# Substitutions in an antibody Fv against CyaY

The target was the iron-sulfur cluster assembly protein CyaY from Azotobacter vinelandii.

Target sequence: MSLTEARFHELIDDLQQNVEDVFEDSDLDVDLENSAGVLSVRFENGSQLILSRQEPLRQLWLAARSGGFHFDYDEAGGRWICDASGDSLGELLARVTLEQIGEELEFPEL

Starting Fv, numbered sequentially along its heavy chain (HC) and light chain (LC): VH: QVTLVESGGGVVQPGRSLRLSCAFSGFSLSTDVVGVGWIRQAPGKGLEWVAHIYMEDAKQYNPALKSRFTISRDNSKNTLYLQMNSLRAEDTAVYFCARIEWQNDFLFDYWGQGTTVTVSS VL: DIQMTQSPSFLSASVGDRVSITCKASQDIMQYVAWYQQKPGKAPKLLIHYASFLQSGVPDRFSGSGSGTDFTLTISSLQPEDFATYYCQQYYSTPWTFGQGTKLEIK

All structures and binding effects described here came from computation, with none measured by experiment.

1. HC E56Q + LC Y32S came out behind the starting design in the prediction. In CDR-L1, LC Y32 had rested against target H70 and A84 and hydrogen-bonded to target D83, whereas HC E56 in CDR-H2 had only grazed target N45, G46 and S47. The variant could not be placed reliably on CyaY. Serine lacks the ring and reach of tyrosine, making it the likelier cause, although neither substitution was tried alone. The starting design remained the parent, meaning the best design so far and the basis of the next trial.

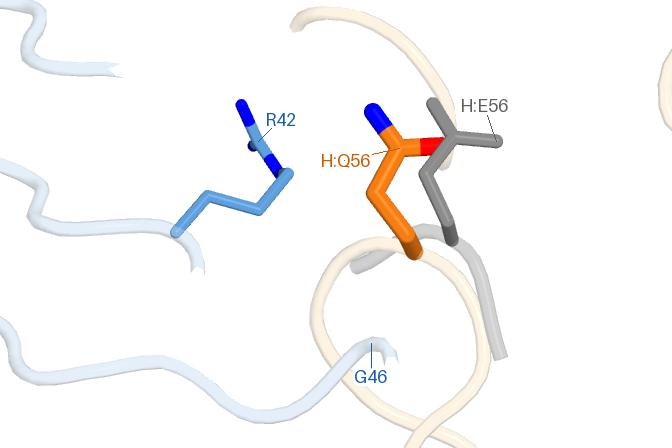
HC E56Q near target R42 and G46, with the old binder laid onto the new pose, the old side chain in gray, the new one in orange and target residues in blue. Here and below, any dashes link polar atoms that lie close in one sampled model; a bond that most other predictions lack is treated as absent in the text.

2. LC M30Q, in CDR-L1, also fell behind in the prediction. The methionine had lain against target D83, a loop residue, and with glutamine no dependable binding arrangement emerged. The two side chains are similar in length, so the polar amide may have been a poorer packing partner. The substitution was dropped.

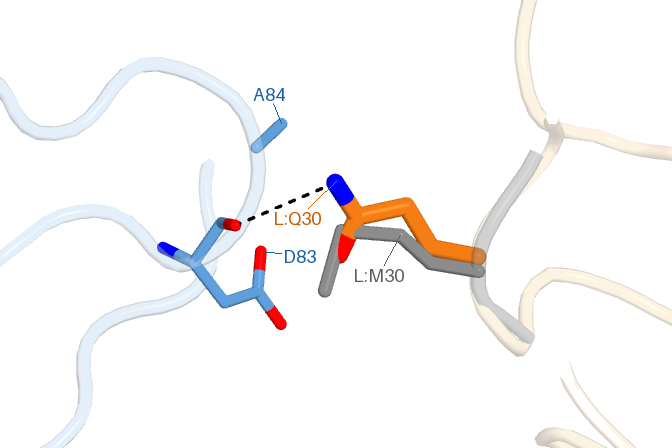
LC M30Q beside target D83 and A84.

3. With HC M55E + LC M30Q, the prediction again put the variant behind the parent. HC M55 in CDR-H2 had touched target S47, Q48, A64 and R65. A glutamate might have paired with that arginine, but the modelled complex was too uncertain to show any such interaction. Because LC M30Q had already lost ground alone, the effect of HC M55E remained unresolved. Neither was kept.

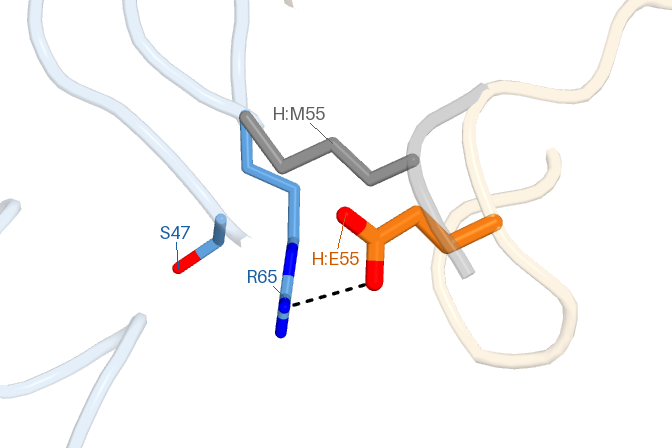
HC M55E with target S47 and R65, the old binder superimposed on the new pose.

4. HC D32S + LC M30K came out ahead in the prediction and became the parent. In CDR-H1, HC D32 had skimmed target Q48, and the serine made similarly faint contact with target R42 and Q48. LC K30 lay against target A84, where methionine had met D83, and LC Y92 also gained contact with A84. Meanwhile, HC S30 lost its backbone hydrogen bond to target R42, and HC M55 left target Q48. Removing an acid near target R42 and adding a base near target D83 could each have improved the charge match, but no salt bridge appeared and the credit could not be divided.

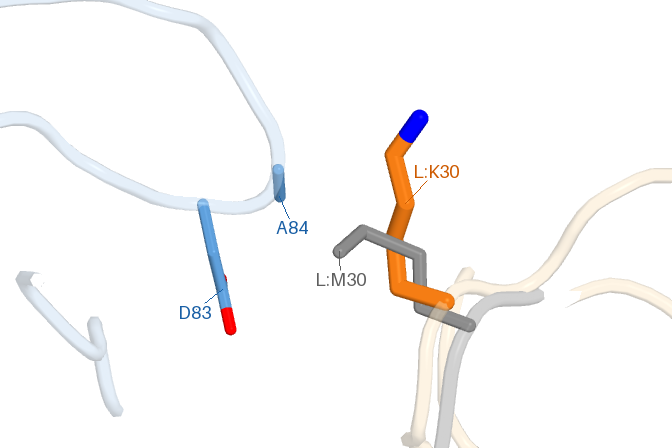
LC M30K alongside target D83 and A84.

5. The charge reversal LC K30E landed far behind in the prediction and was discarded. Lysine had contacted target A84, while the glutamate variant had no trustworthy placement. Repulsion from neighboring target D83 was a plausible reason. Charge could not explain everything at this position, however, since neutral glutamine had also trailed methionine.

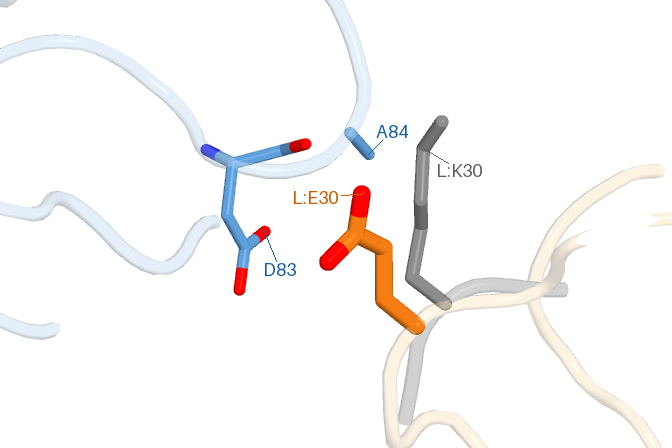
LC K30E shown with target D83 and A84.

6. LC K30M + LC Y92D finished far behind in the prediction, leaving the parent unchanged. Both LC K30 and LC Y92, the latter in CDR-L3, had leaned on target A84, and the variant's contacts could not be established. The pair removed a positive charge and an aromatic ring while adding an acid near the loop bearing target D83. This fitted the charge argument of trial 5 without isolating either substitution.

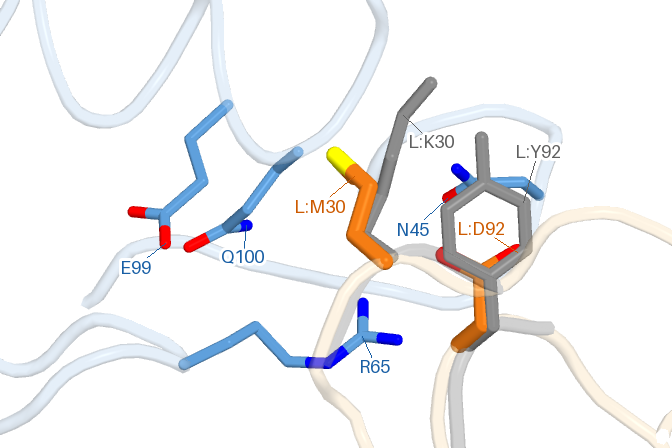
LC K30M + LC Y92D with target N45, R65, E99 and Q100, the old binder overlaid on the new pose.

7. LC Q31R moved the design ahead in the prediction. The glutamine in CDR-L1 had made no consistent contact with CyaY, whereas arginine reached L57 in a target helix. Its long aliphatic stem probably supplied packing against the leucine, and its charge may have suited this generally acidic target. As the only substitution in the trial, it could be credited with the gain, and it was carried forward.

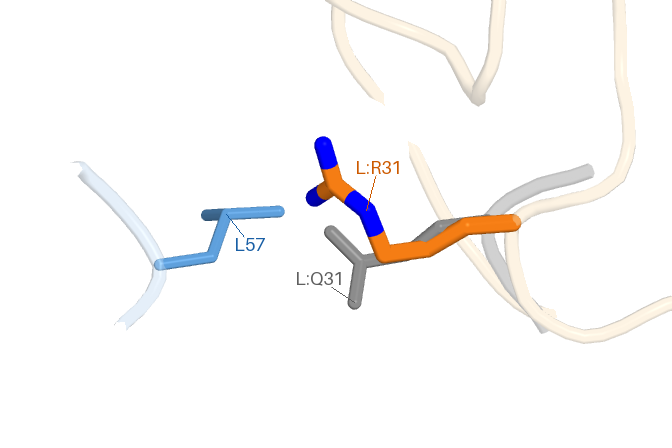
LC Q31R next to target L57.

8. The prediction placed HC D105H, in CDR-H3, far behind the parent. The aspartate had sat against target W61 and hydrogen-bonded to target H70, both strand residues. With histidine, the Fv found no well-defined position on the target. A compact carboxylate able to accept a hydrogen bond from H70 seemed to suit this site in a way the bulkier imidazole did not, and aspartate was retained.

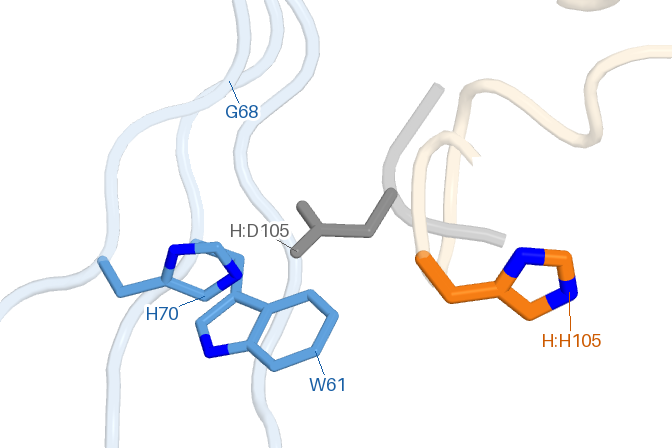
HC D105H among target W61, G68 and H70.

9. HC A58W + HC W102I came out about level with the parent in the prediction. At HC position 58 in CDR-H2, tryptophan touched target R65 just as alanine had. In CDR-H3, HC W102 had covered target I50 and S52, but isoleucine only brushed target A63. Elsewhere, HC S32 gained packing and a hydrogen bond with target Q48, and HC E56 formed a salt bridge with target R65. The backbone hydrogen bond from HC T31 to target R42 disappeared, as did contacts of HC V33 with target Q48 and HC F106 with target A63. Gains and losses may have cancelled, and the pair was not adopted.

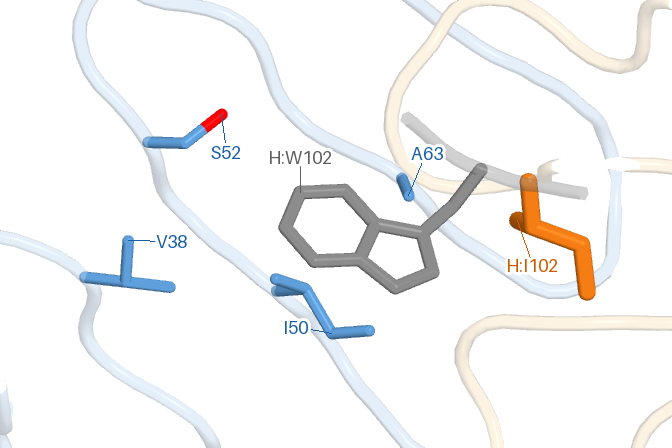
HC W102I with target V38, I50, S52 and A63.

10. HC F106N + LC H49F left the prediction essentially unchanged, and the parent stayed. HC F106 in CDR-H3 had spanned target A63, G67 and G68, of which asparagine kept only G67. At framework position LC 49, phenylalanine met target W61 as histidine had. HC V33 picked up target A63 and A64, and HC T31 made a backbone hydrogen bond to target Q48, while HC M55 lost target S47 and LC Y32 lost its hydrogen bond to target H70. The new contacts, or a more hydrophobic ring on W61, may have offset the smaller CDR-H3 side chain.

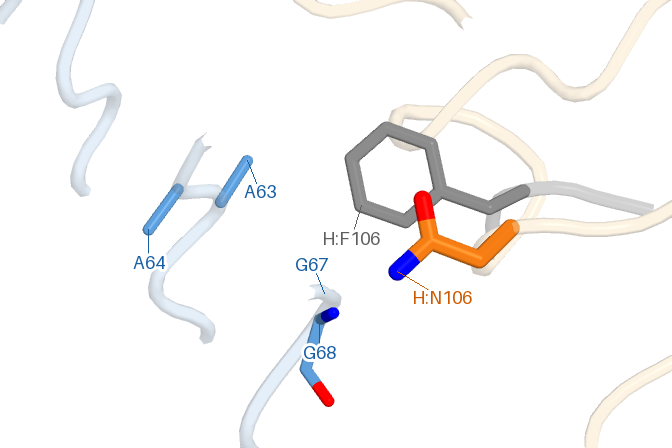
HC F106N near target A63, A64, G67 and G68.

11. HC M55W + LC H49Y pulled ahead in the prediction, and both substitutions entered the parent. HC M55 had contacted target S47, Q48 and R65; tryptophan kept S47 and R65 and reached loop residue N45 in place of Q48. LC Y49 preserved the contact with target W61, and HC D105 added packing against target H70. The broad indole may have offered the target arginine a better surface, and tyrosine may have fitted W61 better than histidine, but their separate contributions were unknown.

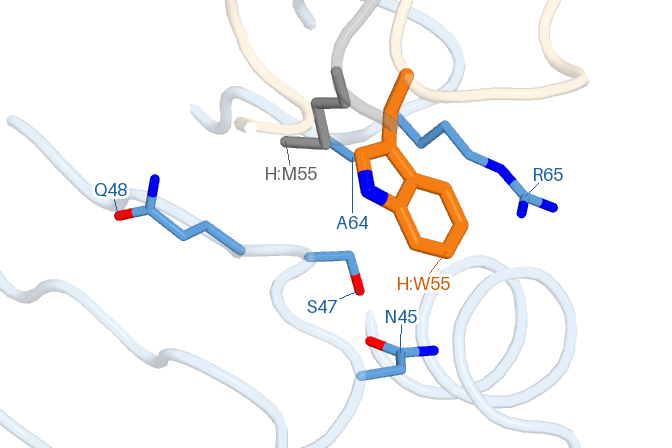
HC M55W with target N45, S47, Q48, A64 and R65.

12. HC S32D + HC W55Q dropped far behind in the prediction and was set aside. In the parent, HC S32 had touched target S47 and hydrogen-bonded to the backbone of target Q48, a residue the aspartate scarcely reached. HC Q55 kept target S47 and R65, even hydrogen-bonding to the latter, but lost N45. HC V33 and HC W102 both left target I50, and HC A58 left target R65. New contacts of HC Y54 with target S66, including a hydrogen bond to its backbone, and of HC W102 with target G67 evidently did not compensate. Either substitution, or both, could have unsettled the HC packing.

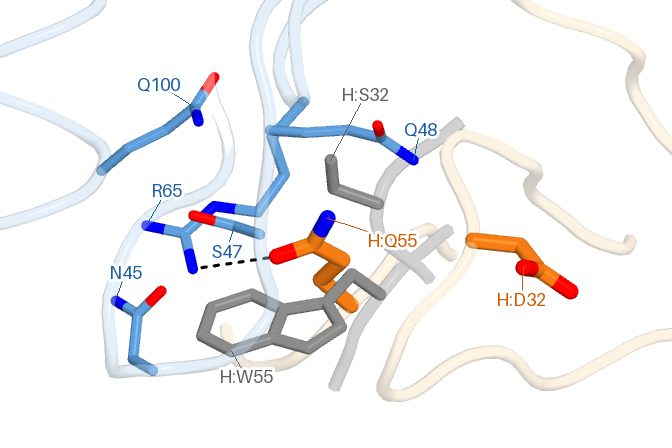
HC S32D + HC W55Q with target N45, S47, Q48, R65 and Q100.

13. On its own, HC F106Q came out far behind in the prediction. Phenylalanine had lain across target A63, G67 and G68, whereas glutamine held no lasting contact. As in trial 12, HC V33 and HC W102 lost target I50, HC A58 lost target R65, and HC Y54 engaged target S66; HC V33 also met target A64. Alanine and glycines leave a flat strand surface that probably suited an aromatic ring, and phenylalanine was kept. Asparagine had been tolerated in trial 10, though with a second substitution and a different parent, so the ring was not shown to be essential in every setting.

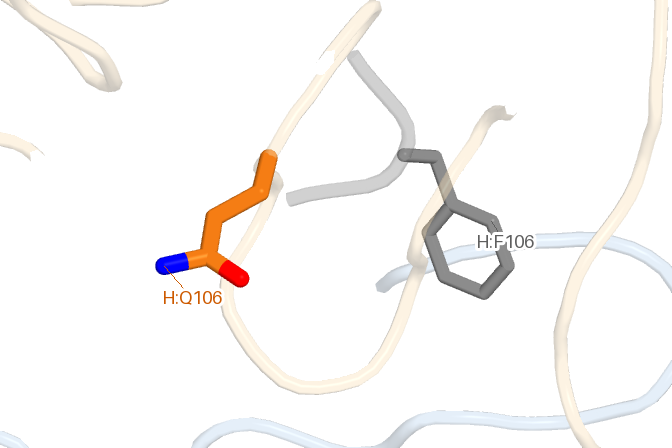
HC F106Q with the old binder laid onto the new pose and no target residue near enough to be drawn.

14. For HC W55H + LC Y50K, the prediction was far behind the parent, and neither substitution was retained. LC Y50 in CDR-L2 had fitted against target L57, Q59, W61 and H70 while hydrogen-bonding to Q59 and D83. Lysine kept L57, W61 and the Q59 bond but lost H70 and, despite its positive charge, D83. HC H55 touched and hydrogen-bonded to target R65 but gave up N45 and S47. HC S30, T31 and V33 gained contacts with target R65, G46 and A64, respectively, while HC V33 lost target I50, HC A58 lost target R65 and LC Y32 lost target A84. Reduced aromatic surface on either chain could have explained the decline.

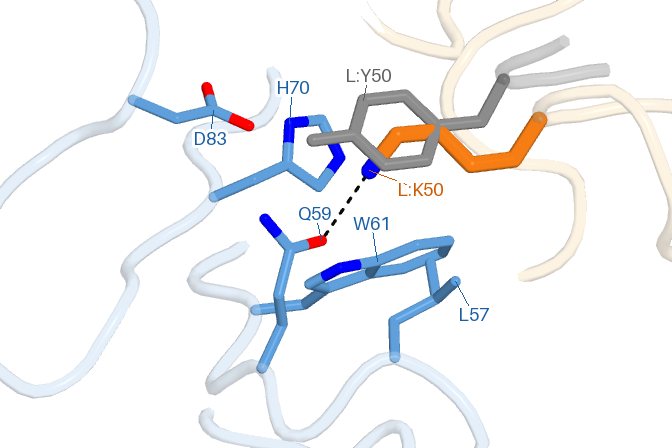
LC Y50K amid target L57, Q59, W61, H70 and D83.

The best design overall was that of trial 11, which came out far ahead of the start in the prediction and had a confidently modelled interface. It carried HC D32S + HC M55W + LC M30K + LC Q31R + LC H49Y.

Final Fv: VH: QVTLVESGGGVVQPGRSLRLSCAFSGFSLSTSVVGVGWIRQAPGKGLEWVAHIYWEDAKQYNPALKSRFTISRDNSKNTLYLQMNSLRAEDTAVYFCARIEWQNDFLFDYWGQGTTVTVSS VL: DIQMTQSPSFLSASVGDRVSITCKASQDIKRYVAWYQQKPGKAPKLLIYYASFLQSGVPDRFSGSGSGTDFTLTISSLQPEDFATYYCQQYYSTPWTFGQGTKLEIK

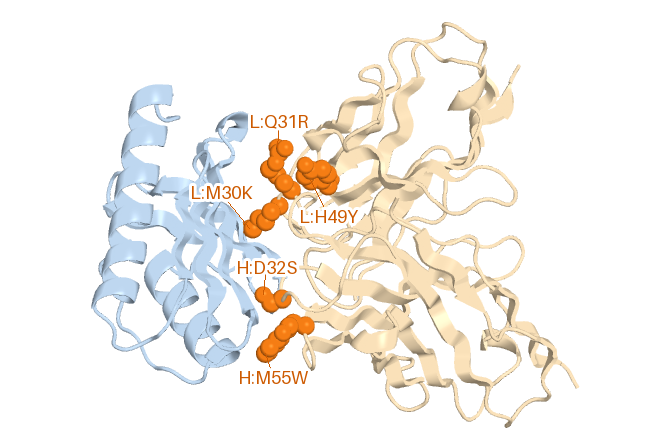
The whole final complex, with CyaY in pale blue, the Fv in pale orange and side chains that differ from the start as orange spheres.

The predictions favored aromatic coverage of CyaY's strands and adjoining loops, secured by well-placed hydrogen bonds. On the HC, the clearest preferences were for aspartate at 105, facing target W61 and H70, and phenylalanine at 106, over target A63, G67 and G68. The favored design also had a small hydroxyl side chain at HC 32 by the target Q48 backbone and tryptophan at HC 55 against target N45, S47 and R65, both supported only by paired substitutions. Hydrophobic HC V33 and W102 covered target I50 and A63, although HC 102 tolerated isoleucine alongside HC A58W.

On the LC, the predictions favored tyrosines at 32 and 50 to engage target H70 and D83, and arginine at 31 to reach target L57. Aromatic residues at LC 49 and 53 met target W61, and LC Y92 met target A84. Lysine was carried at LC 30, though it made no steady contact in the final complex. The changes to avoid were acids near the target's D83 loop, glutamine at LC 30 or HC 106, and histidine at HC 105. More broadly, trading interface aromatics for polar side chains never came out ahead in the prediction, even when new hydrogen bonds formed.